Substitutions in a minibinder against UPF0336 protein H0V13_00105

The binder covers a surface of UPF0336 protein H0V13_00105, from Propionibacteriales, made up of an exposed strand edge, the loop leading into it and a neighbouring, largely hydrophobic helical patch. It is a 64-residue miniprotein whose first strand pairs with that edge, while its helices and other strands lie against the surrounding surface.

Target sequence: MPVDPDLAGREFPPTAAYDVSRSQIAAFATAIGDTDPVHHDVDAARAAGHADVVAPVTYPIVVAFRAMRALLEDPEVGIDLRHVIHADQRFESLRPVWAGDSLTARLGVESLRSMGGSDIIATRTELTGSDGELVCTAYAKLAHTPSEPT

Starting binder sequence: MKLTAKEVREMLENVDKEELREYLLEQMGLDPEEDFVLVVIDHGNRILVIAFFGNEIVAVLIIR

This is the structural model for those sequences.
Amino acid sequence: MPVDPDLAGREFPPTAAYDVSRSQIAAFATAIGDTDPVHHDVDAARAAGHADVVAPVTYPIVVAFRAMRALLEDPEVGIDLRHVIHADQRFESLRPVWAGDSLTARLGVESLRSMGGSDIIATRTELTGSDGELVCTAYAKLAHTPSEPT
Amino acid sequence: MKLTAKEVREMLENVDKEELREYLLEQMGLDPEEDFVLVVIDHGNRILVIAFFGNEIVAVLIIR
């Protein structure tokens, strides 16, 4: 089933606030093999000038992906999860994520292109803190291969 | 045999993304017939492959 051709420019509702904990940061850092003490130890993070444990620079994917699910799971969009991959993922951070942050993510679709039997969907997700200021923008390119028609 | 980061970058440019998804999930011990979603993050000297099931990270593969 092809994706909705009017997808470009679509905006999705913001997520519920996601409360970032020290344990979530530490678990993510461990999973990606990041042993820097600032992700695990409050005293190390404070010695480095942070108020609390700091998340790895790739941690925003945890929050941004929650927003992405609005796109991935919308039946009107037409994505099959078994035929999609996030082939390009990058972040532009204005500040680190810290333990104690409460983050809201808002997804928008920047473009849709069809290339070689795949749909390429470019997205932009803005992560904002409880004060309403931008913390990080996540950019993704999803490659989706439509299922063969019956 | 595990792929290098160079080989994964080449596959991202030159190979059917379906084949890449299937290969990466199998390397992570995950069934490609399930609704896992892969996020590929090229972070300079290594590639992170993160598998989501719903909101949960269920596996991470680090490729150098």

All structures and binding effects described here are computed, not measured. Each variant is compared with the parent, the best design up to that point, and its substitutions are carried forward only where stated. Substitutions are always in the binder.

Val39 to Thr, in the first strand, and Val60 to Trp, in the third, together make the modelled interaction weaker. Thr39 forms a hydrogen bond with target His86 but gives up the valine's contacts with target Phe65 and Gln89. Trp60 keeps target Ala31 and Ile32 and also reaches Phe28. Placing a hydroxyl among hydrophobic groups may be costly, although the paired change cannot establish this.

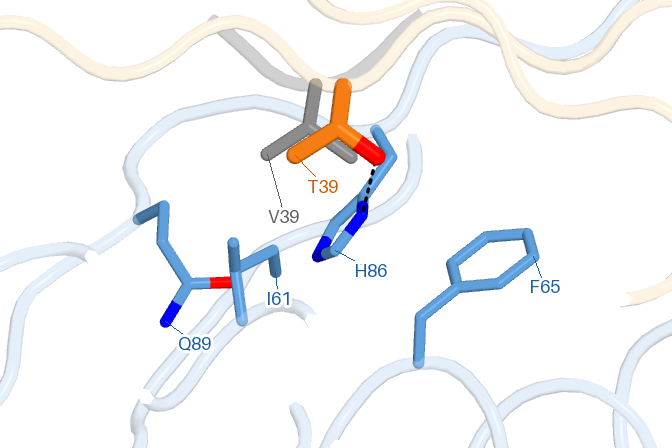
Val39 to Thr, with the old side chain gray, the new one orange, and target Ile61, Phe65, His86 and Gln89 blue. Only one of the repeated predictions is pictured each time, with dashes for its possible hydrogen bonds; the discussion ignores those that don't recur across predictions.

Glu33 to Gln leaves computed binding about level. This loop residue only grazes target Arg82 in either form, so its negative charge appears to contribute little.

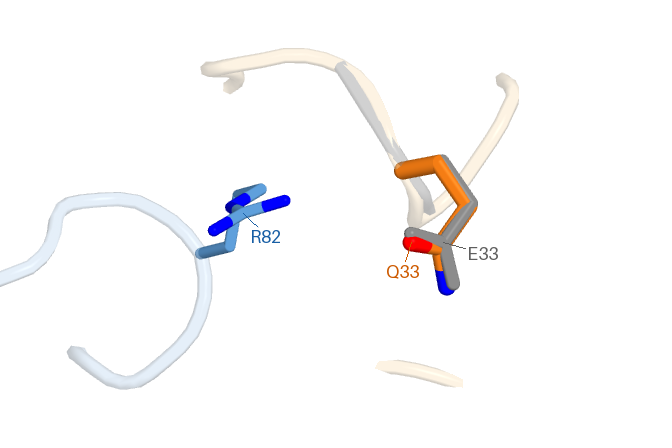
Glu33 to Gln beside target Arg82.

Ile41 to Ser is expected to reduce affinity. From the first strand, the isoleucine rests against target Thr58, Gln89 and Phe91. Serine trades this packing for a hydrogen bond to the backbone of target Gln89, and binder Val40 gains a backbone bond to the same residue. The new bonds apparently do not repay the loss of nonpolar surface.

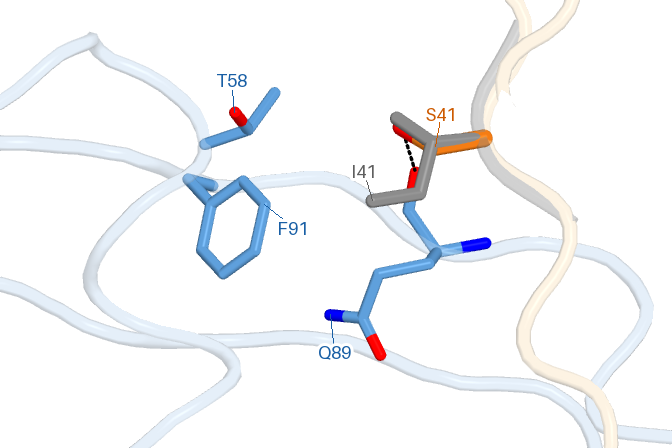
Ile41 to Ser with target Thr58, Gln89 and Phe91.

With Val37 to Tyr and His43 to Glu, computed binding goes up. On the first strand, Tyr37 retains target Phe65 and Leu72, exchanges Leu81 for Val84 and His86, and hydrogen-bonds to that histidine. Loop residue 43 touches target Thr58 before and after. The tyrosine, which adds a polar bond while still offering a broad nonpolar face, is the likelier contributor, though it is not tested alone. Both substitutions enter the parent.

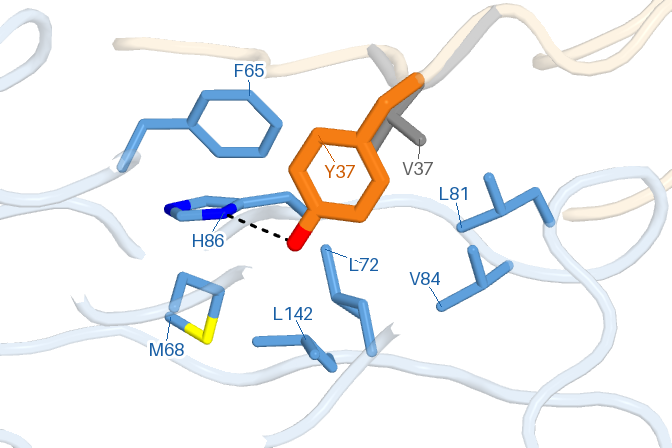
Val37 to Tyr among target Phe65, Leu72, Leu81, Val84 and His86.

Leu20 to Ile combined with Ile57 to Val has little effect on predicted affinity. Position 20, in the second helix, loosens its contact with target Ile85, and position 57, in the third strand, loses target Phe28. New contacts from binder Val39 to target Gln89 and binder Phe52 to target Val62 may compensate.

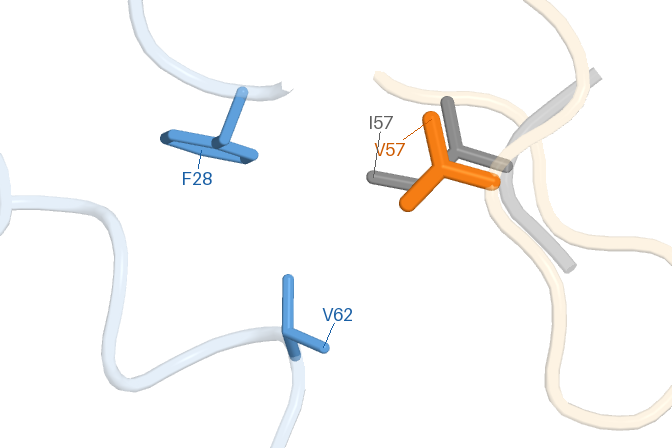
Ile57 to Val with target Phe28 and Val62.

After Ala51 to Phe, the modelled interaction is essentially unchanged. Neither side chain at this second-strand position makes lasting contact with the target, which probably explains why the added ring brings no benefit.

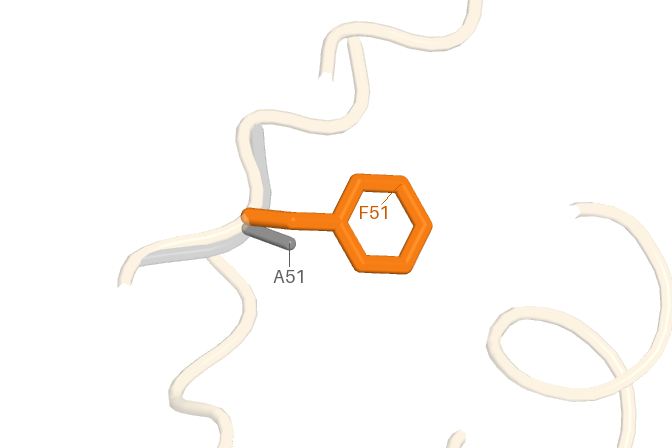
Ala51 to Phe, with no target residue near enough to be drawn.

Lys17 to Phe and Asp35 to Glu together make the modelled interaction stronger. In the second helix, the lysine lies against target Ile85 and Ala143; phenylalanine keeps both and extends to Ser118 and Ile120. An aromatic ring plausibly suits this mostly nonpolar patch better than a charged chain. Loop residue Glu35 stays on target Leu81 and adds Arg82, although it remains near the like charge of Asp80. Either substitution may contribute, and both are carried forward.

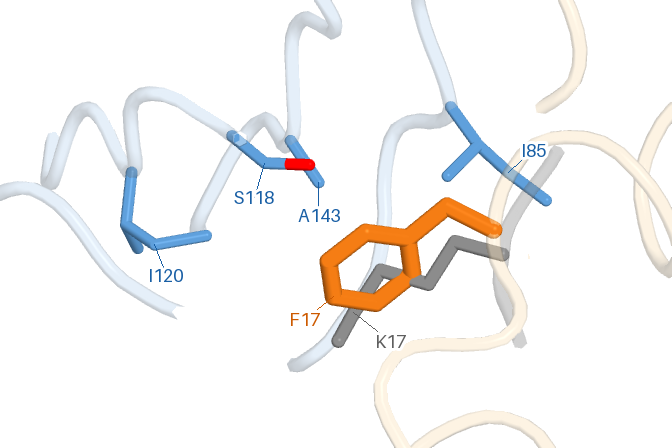
Lys17 to Phe with target Ile85, Ser118, Ile120 and Ala143.

When Glu33 to Asp accompanies Ile50 to Tyr, computed binding goes down. Residue 33 remains at the fringe of target Arg82. On the second strand, Tyr50 keeps the isoleucine's contact with target Phe28, adds Ile32 and hydrogen-bonds to Thr58. These gains do not explain the decline, though the larger, more polar side chain may fit the site less comfortably.

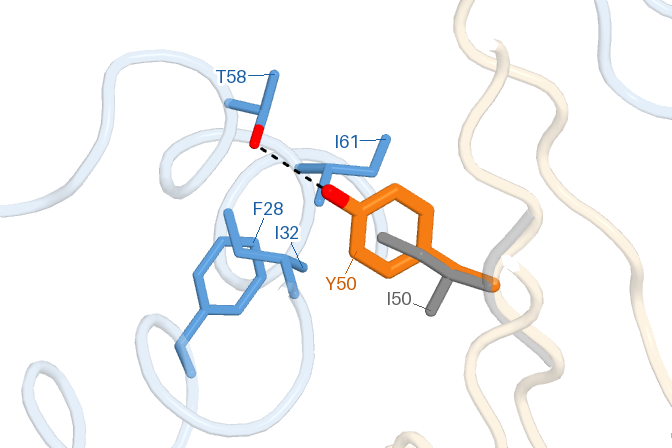
Ile50 to Tyr with target Phe28, Ile32, Thr58 and Ile61.

Val15 to Gly is expected to enhance affinity. The valine, in the loop before the second helix, contacts target Met115 and Gly116, whereas glycine hardly reaches Met115. Elsewhere, binder Phe17 now meets target Met115, binder Arg21 bonds to the backbone of target Val84, and binder Val40 meets target Ala87. A smaller, more flexible loop residue may let its neighbours settle closer. Gly15 becomes part of the parent.

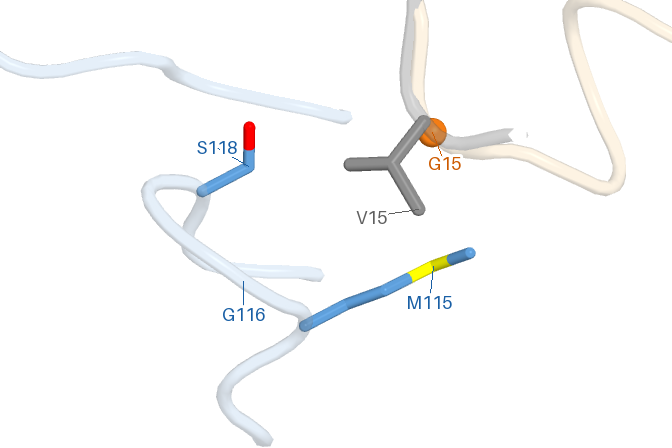
Val15 to Gly near target Met115, Gly116 and Ser118.

For Val40 to His with Arg46 to Met, the modelled interaction gets weaker. His40 preserves the first strand's contacts with target Ile85 and Ala87 and adds hydrogen bonds to the target backbone. In the following loop, however, Met46 cannot replace the arginine's bond to the backbone of target Ile32. Binder Arg21 also loses its bonds to target Leu81 and Val84. These losses may outweigh the gains, but the cost cannot be assigned to one substitution.

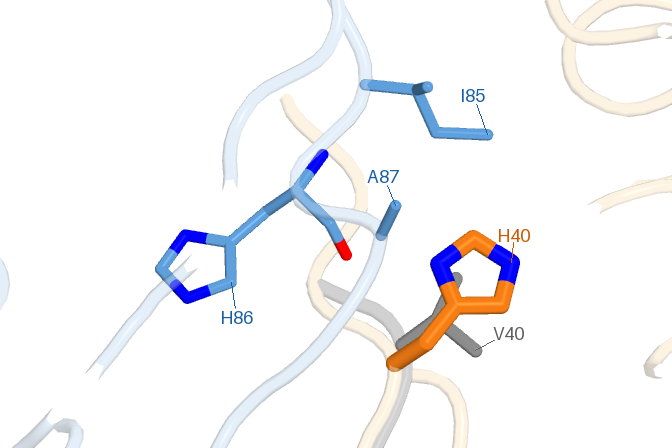
Val40 to His along target Ile85, His86 and Ala87.

Leu38 to Pro produces no clear shift in computed binding. Proline often disrupts strands because it lacks a backbone NH, yet here the backbone hydrogen bond with target His86 survives, presumably through the proline carbonyl, and the ring meets target Ile85. The intact pairing may explain the tolerance.

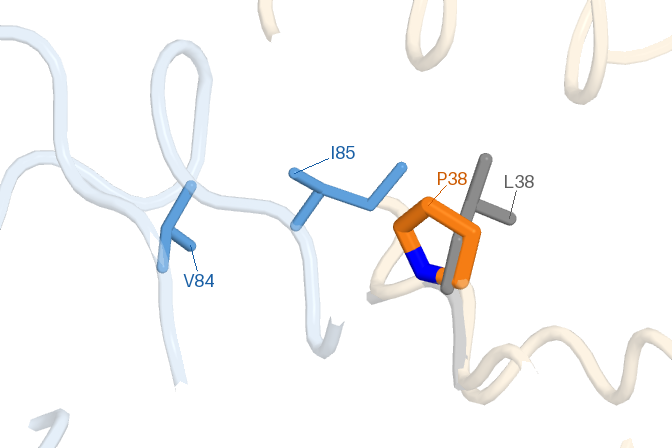
Leu38 to Pro beside target Val84 and Ile85.

Val60 to Met is expected to leave affinity much as it is. Methionine covers target Ala31 and Ile32, as valine does, and stretches to Phe28. Extra hydrophobic reach from this position seems to offer little.

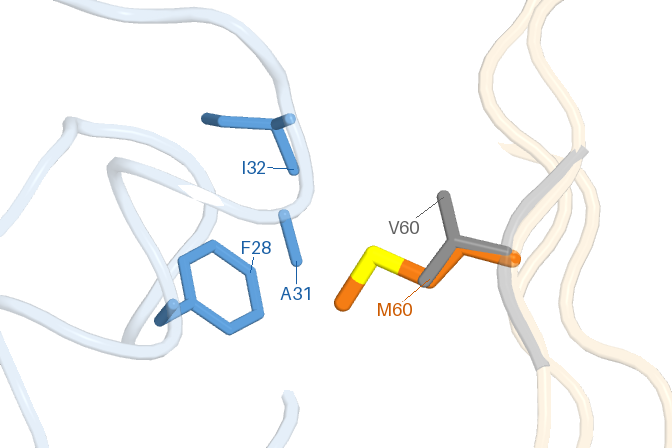
Val60 to Met with target Phe28, Ala31 and Ile32.

With the loop substitutions Glu35 to Asp and Asn55 to Arg, computed binding holds roughly steady. Either acid at position 35 lies against target Leu81. Arg55 loses the asparagine's hydrogen bond to target Arg69 and brings positive charge near both Arg66 and Arg69, but a new bond from the backbone of binder Gly54 to target Arg69 may offset this. The tolerated return to Asp35 hints that Phe17 matters more in their earlier pairing.

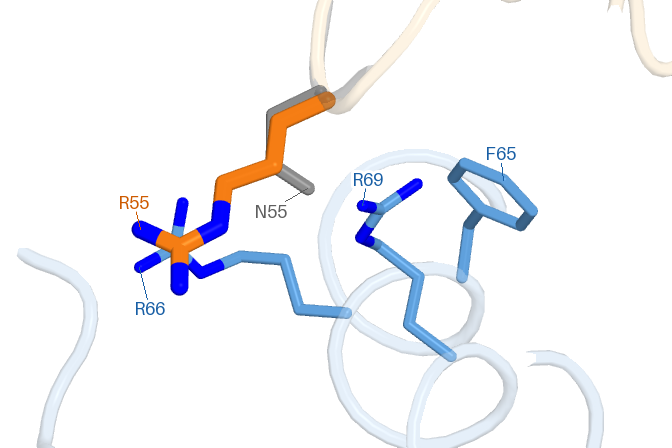
Asn55 to Arg near target Phe65, Arg66 and Arg69.

Leu24 to Arg together with Tyr37 to Trp makes the modelled interaction far weaker. Trp37 still lies among target Phe65, Leu72 and Val84 and adds Leu81, but both the packing and the hydrogen bond with His86 disappear. Binder Phe17 also loses target Met115 and Ile120. Residue 24 only skims target Ile85 in either form, although a charge there could disturb the packing of the binder's second helix. Both substitutions may share in the large decline.

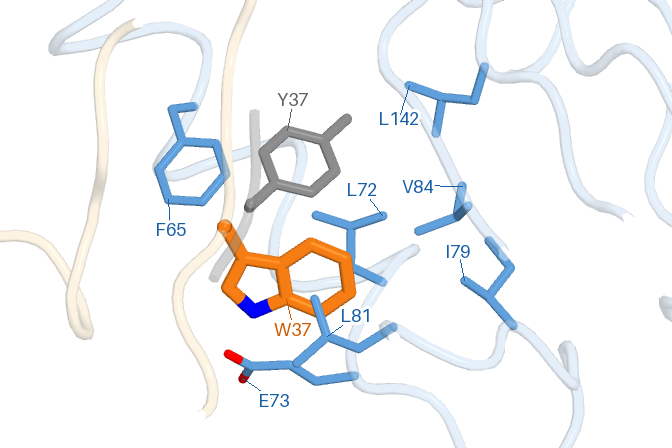
Tyr37 to Trp among target Phe65, Leu72, Leu81 and Val84.

Phe52 to Ile plus Val60 to Tyr leaves predicted affinity near that of the parent. On the second strand, Ile52 keeps target Phe65 but loses Ile61, which binder Ile41 now touches. Tyr60 adds target Phe28 to the valine's contacts. A smaller hydrophobic residue at position 52 thus appears acceptable, at least in this combination.

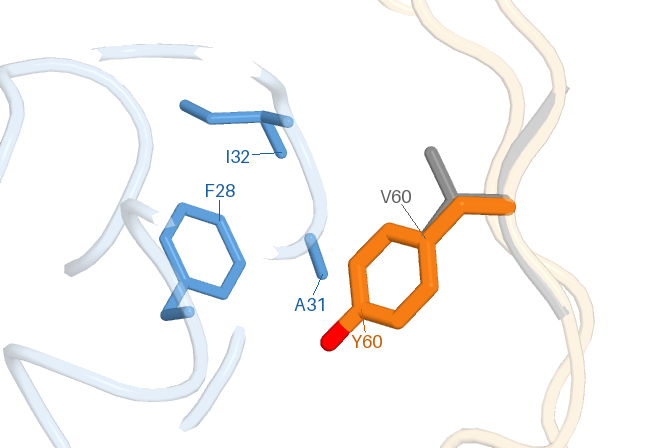
Val60 to Tyr with target Phe28, Ala31 and Ile32.

The pairing of Phe36 to Trp with Phe52 to Asp is expected to reduce affinity. Loop residue 36 stays marginal to the interface. Asp52 loses target Ile61 and sets a carboxylate against Phe65, while binder Tyr37 loses its contact with target Val84 and its bond to His86. Since isoleucine also gives up Ile61 without a net penalty, charge on this hydrophobic surface is a plausible cause.

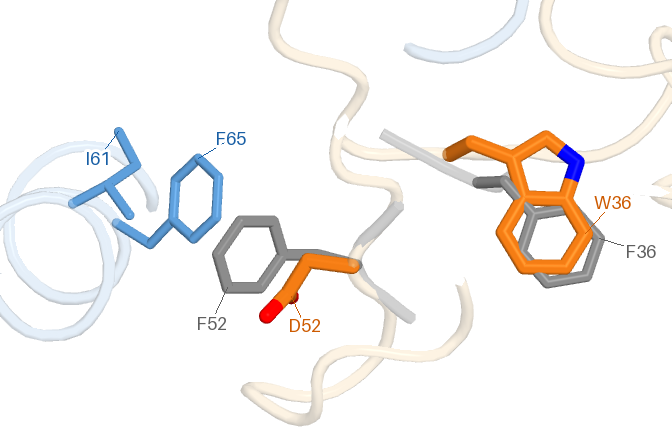
Phe52 to Asp and Phe36 to Trp with target Ile61 and Phe65.

Following Arg21 to Leu and Val60 to Leu, the modelled interaction is about as strong as before. Leu21, in the second helix, gives up the arginine's hydrogen bonds to the backbone of target Leu81, Arg82 and Val84 and leans on His83 instead. Binder Glu33 forms a salt bridge with target Arg82, possibly making up the difference. Leu60 keeps the same partners as valine.

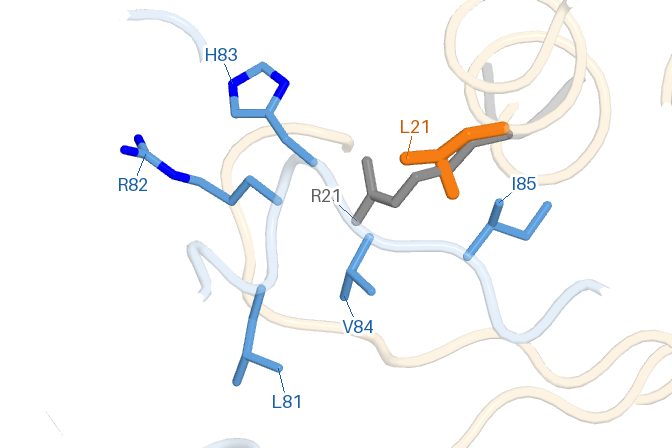
Arg21 to Leu beside target Leu81, Arg82, His83, Val84 and Ile85.

Gly54 to Tyr scarcely moves computed binding. The loop glycine only brushes target Phe65 and Arg69, whereas the tyrosine lies against Arg69. Contact with a flexible, probably exposed side chain may be worth little.

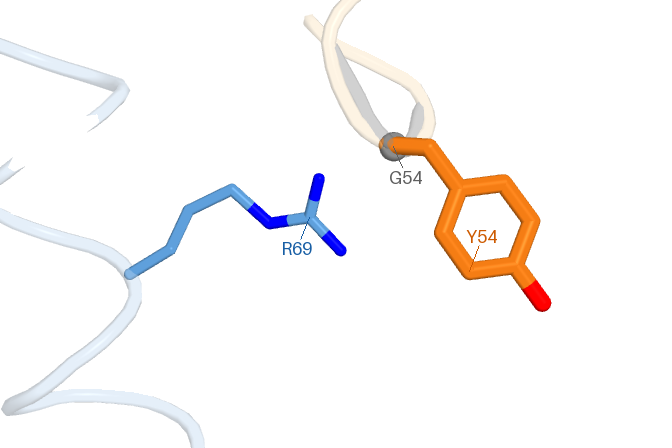
Gly54 to Tyr next to target Arg69.

With Arg46 to Ala and Val60 to Glu, computed binding goes down. Alanine abandons the hydrogen bond to the backbone of target Ile32, and Glu60 keeps target Ala31 but no longer covers Ile32. Both changes therefore withdraw from the same target residue, and either the missing bond or the new charge on a nonpolar patch could be responsible.

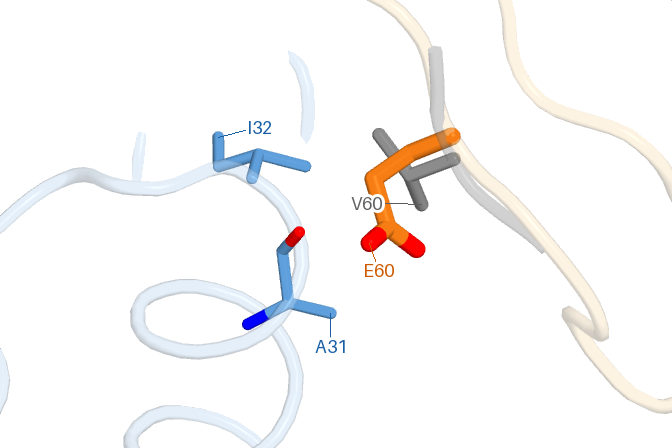
Val60 to Glu with target Ala31 and Ile32.

The best design of the series carries Val15 to Gly, Lys17 to Phe, Asp35 to Glu, Val37 to Tyr and His43 to Glu. Its modelled interaction is far stronger than that of the starting binder, and its interface is predicted with confidence.

Final binder sequence: MKLTAKEVREMLENGDFEELREYLLEQMGLDPEEEFYLVVIDEGNRILVIAFFGNEIVAVLIIR

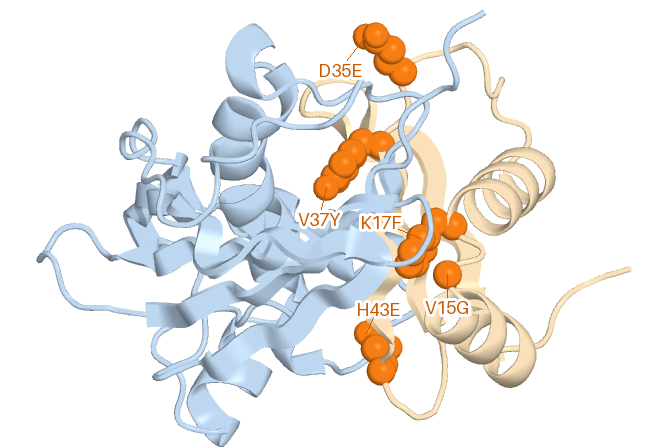
The final complex, with the target pale blue, the binder pale orange and side chains that differ from the start as orange spheres.

For this target, the predictions favor a binder strand that pairs with the backbone of target His86 through positions 38 and 40 and is flanked by well-fitted, mostly nonpolar side chains. These include Tyr37, which spans target Phe65, Leu72 and Val84 while bonding to His86, along with Val39 and Ile41. On the binder's helical side, they favor Phe17 over target Ile85, Ile120 and Ala143, with glycine at nearby position 15. Against the target's helices, they favor hydrophobic residues at binder positions 50, 52 and 60, the last accepting a range of sizes, and Arg46 bonded to the backbone of target Ile32. Among these preferences, only those for Gly15 and Ile41 are isolated by single substitutions; the others are largely inferred from pairs.

The predictions disfavor small polar residues at binder positions 39 and 41, acids at 52 and 60, tyrosine at 50, loss of Arg46 and, most strongly, Trp37 combined with Arg24. Added bulk at positions 51, 54 and 60 brings no computed gain, and an extra hydrogen bond is no assurance of one, particularly when it displaces hydrophobic packing.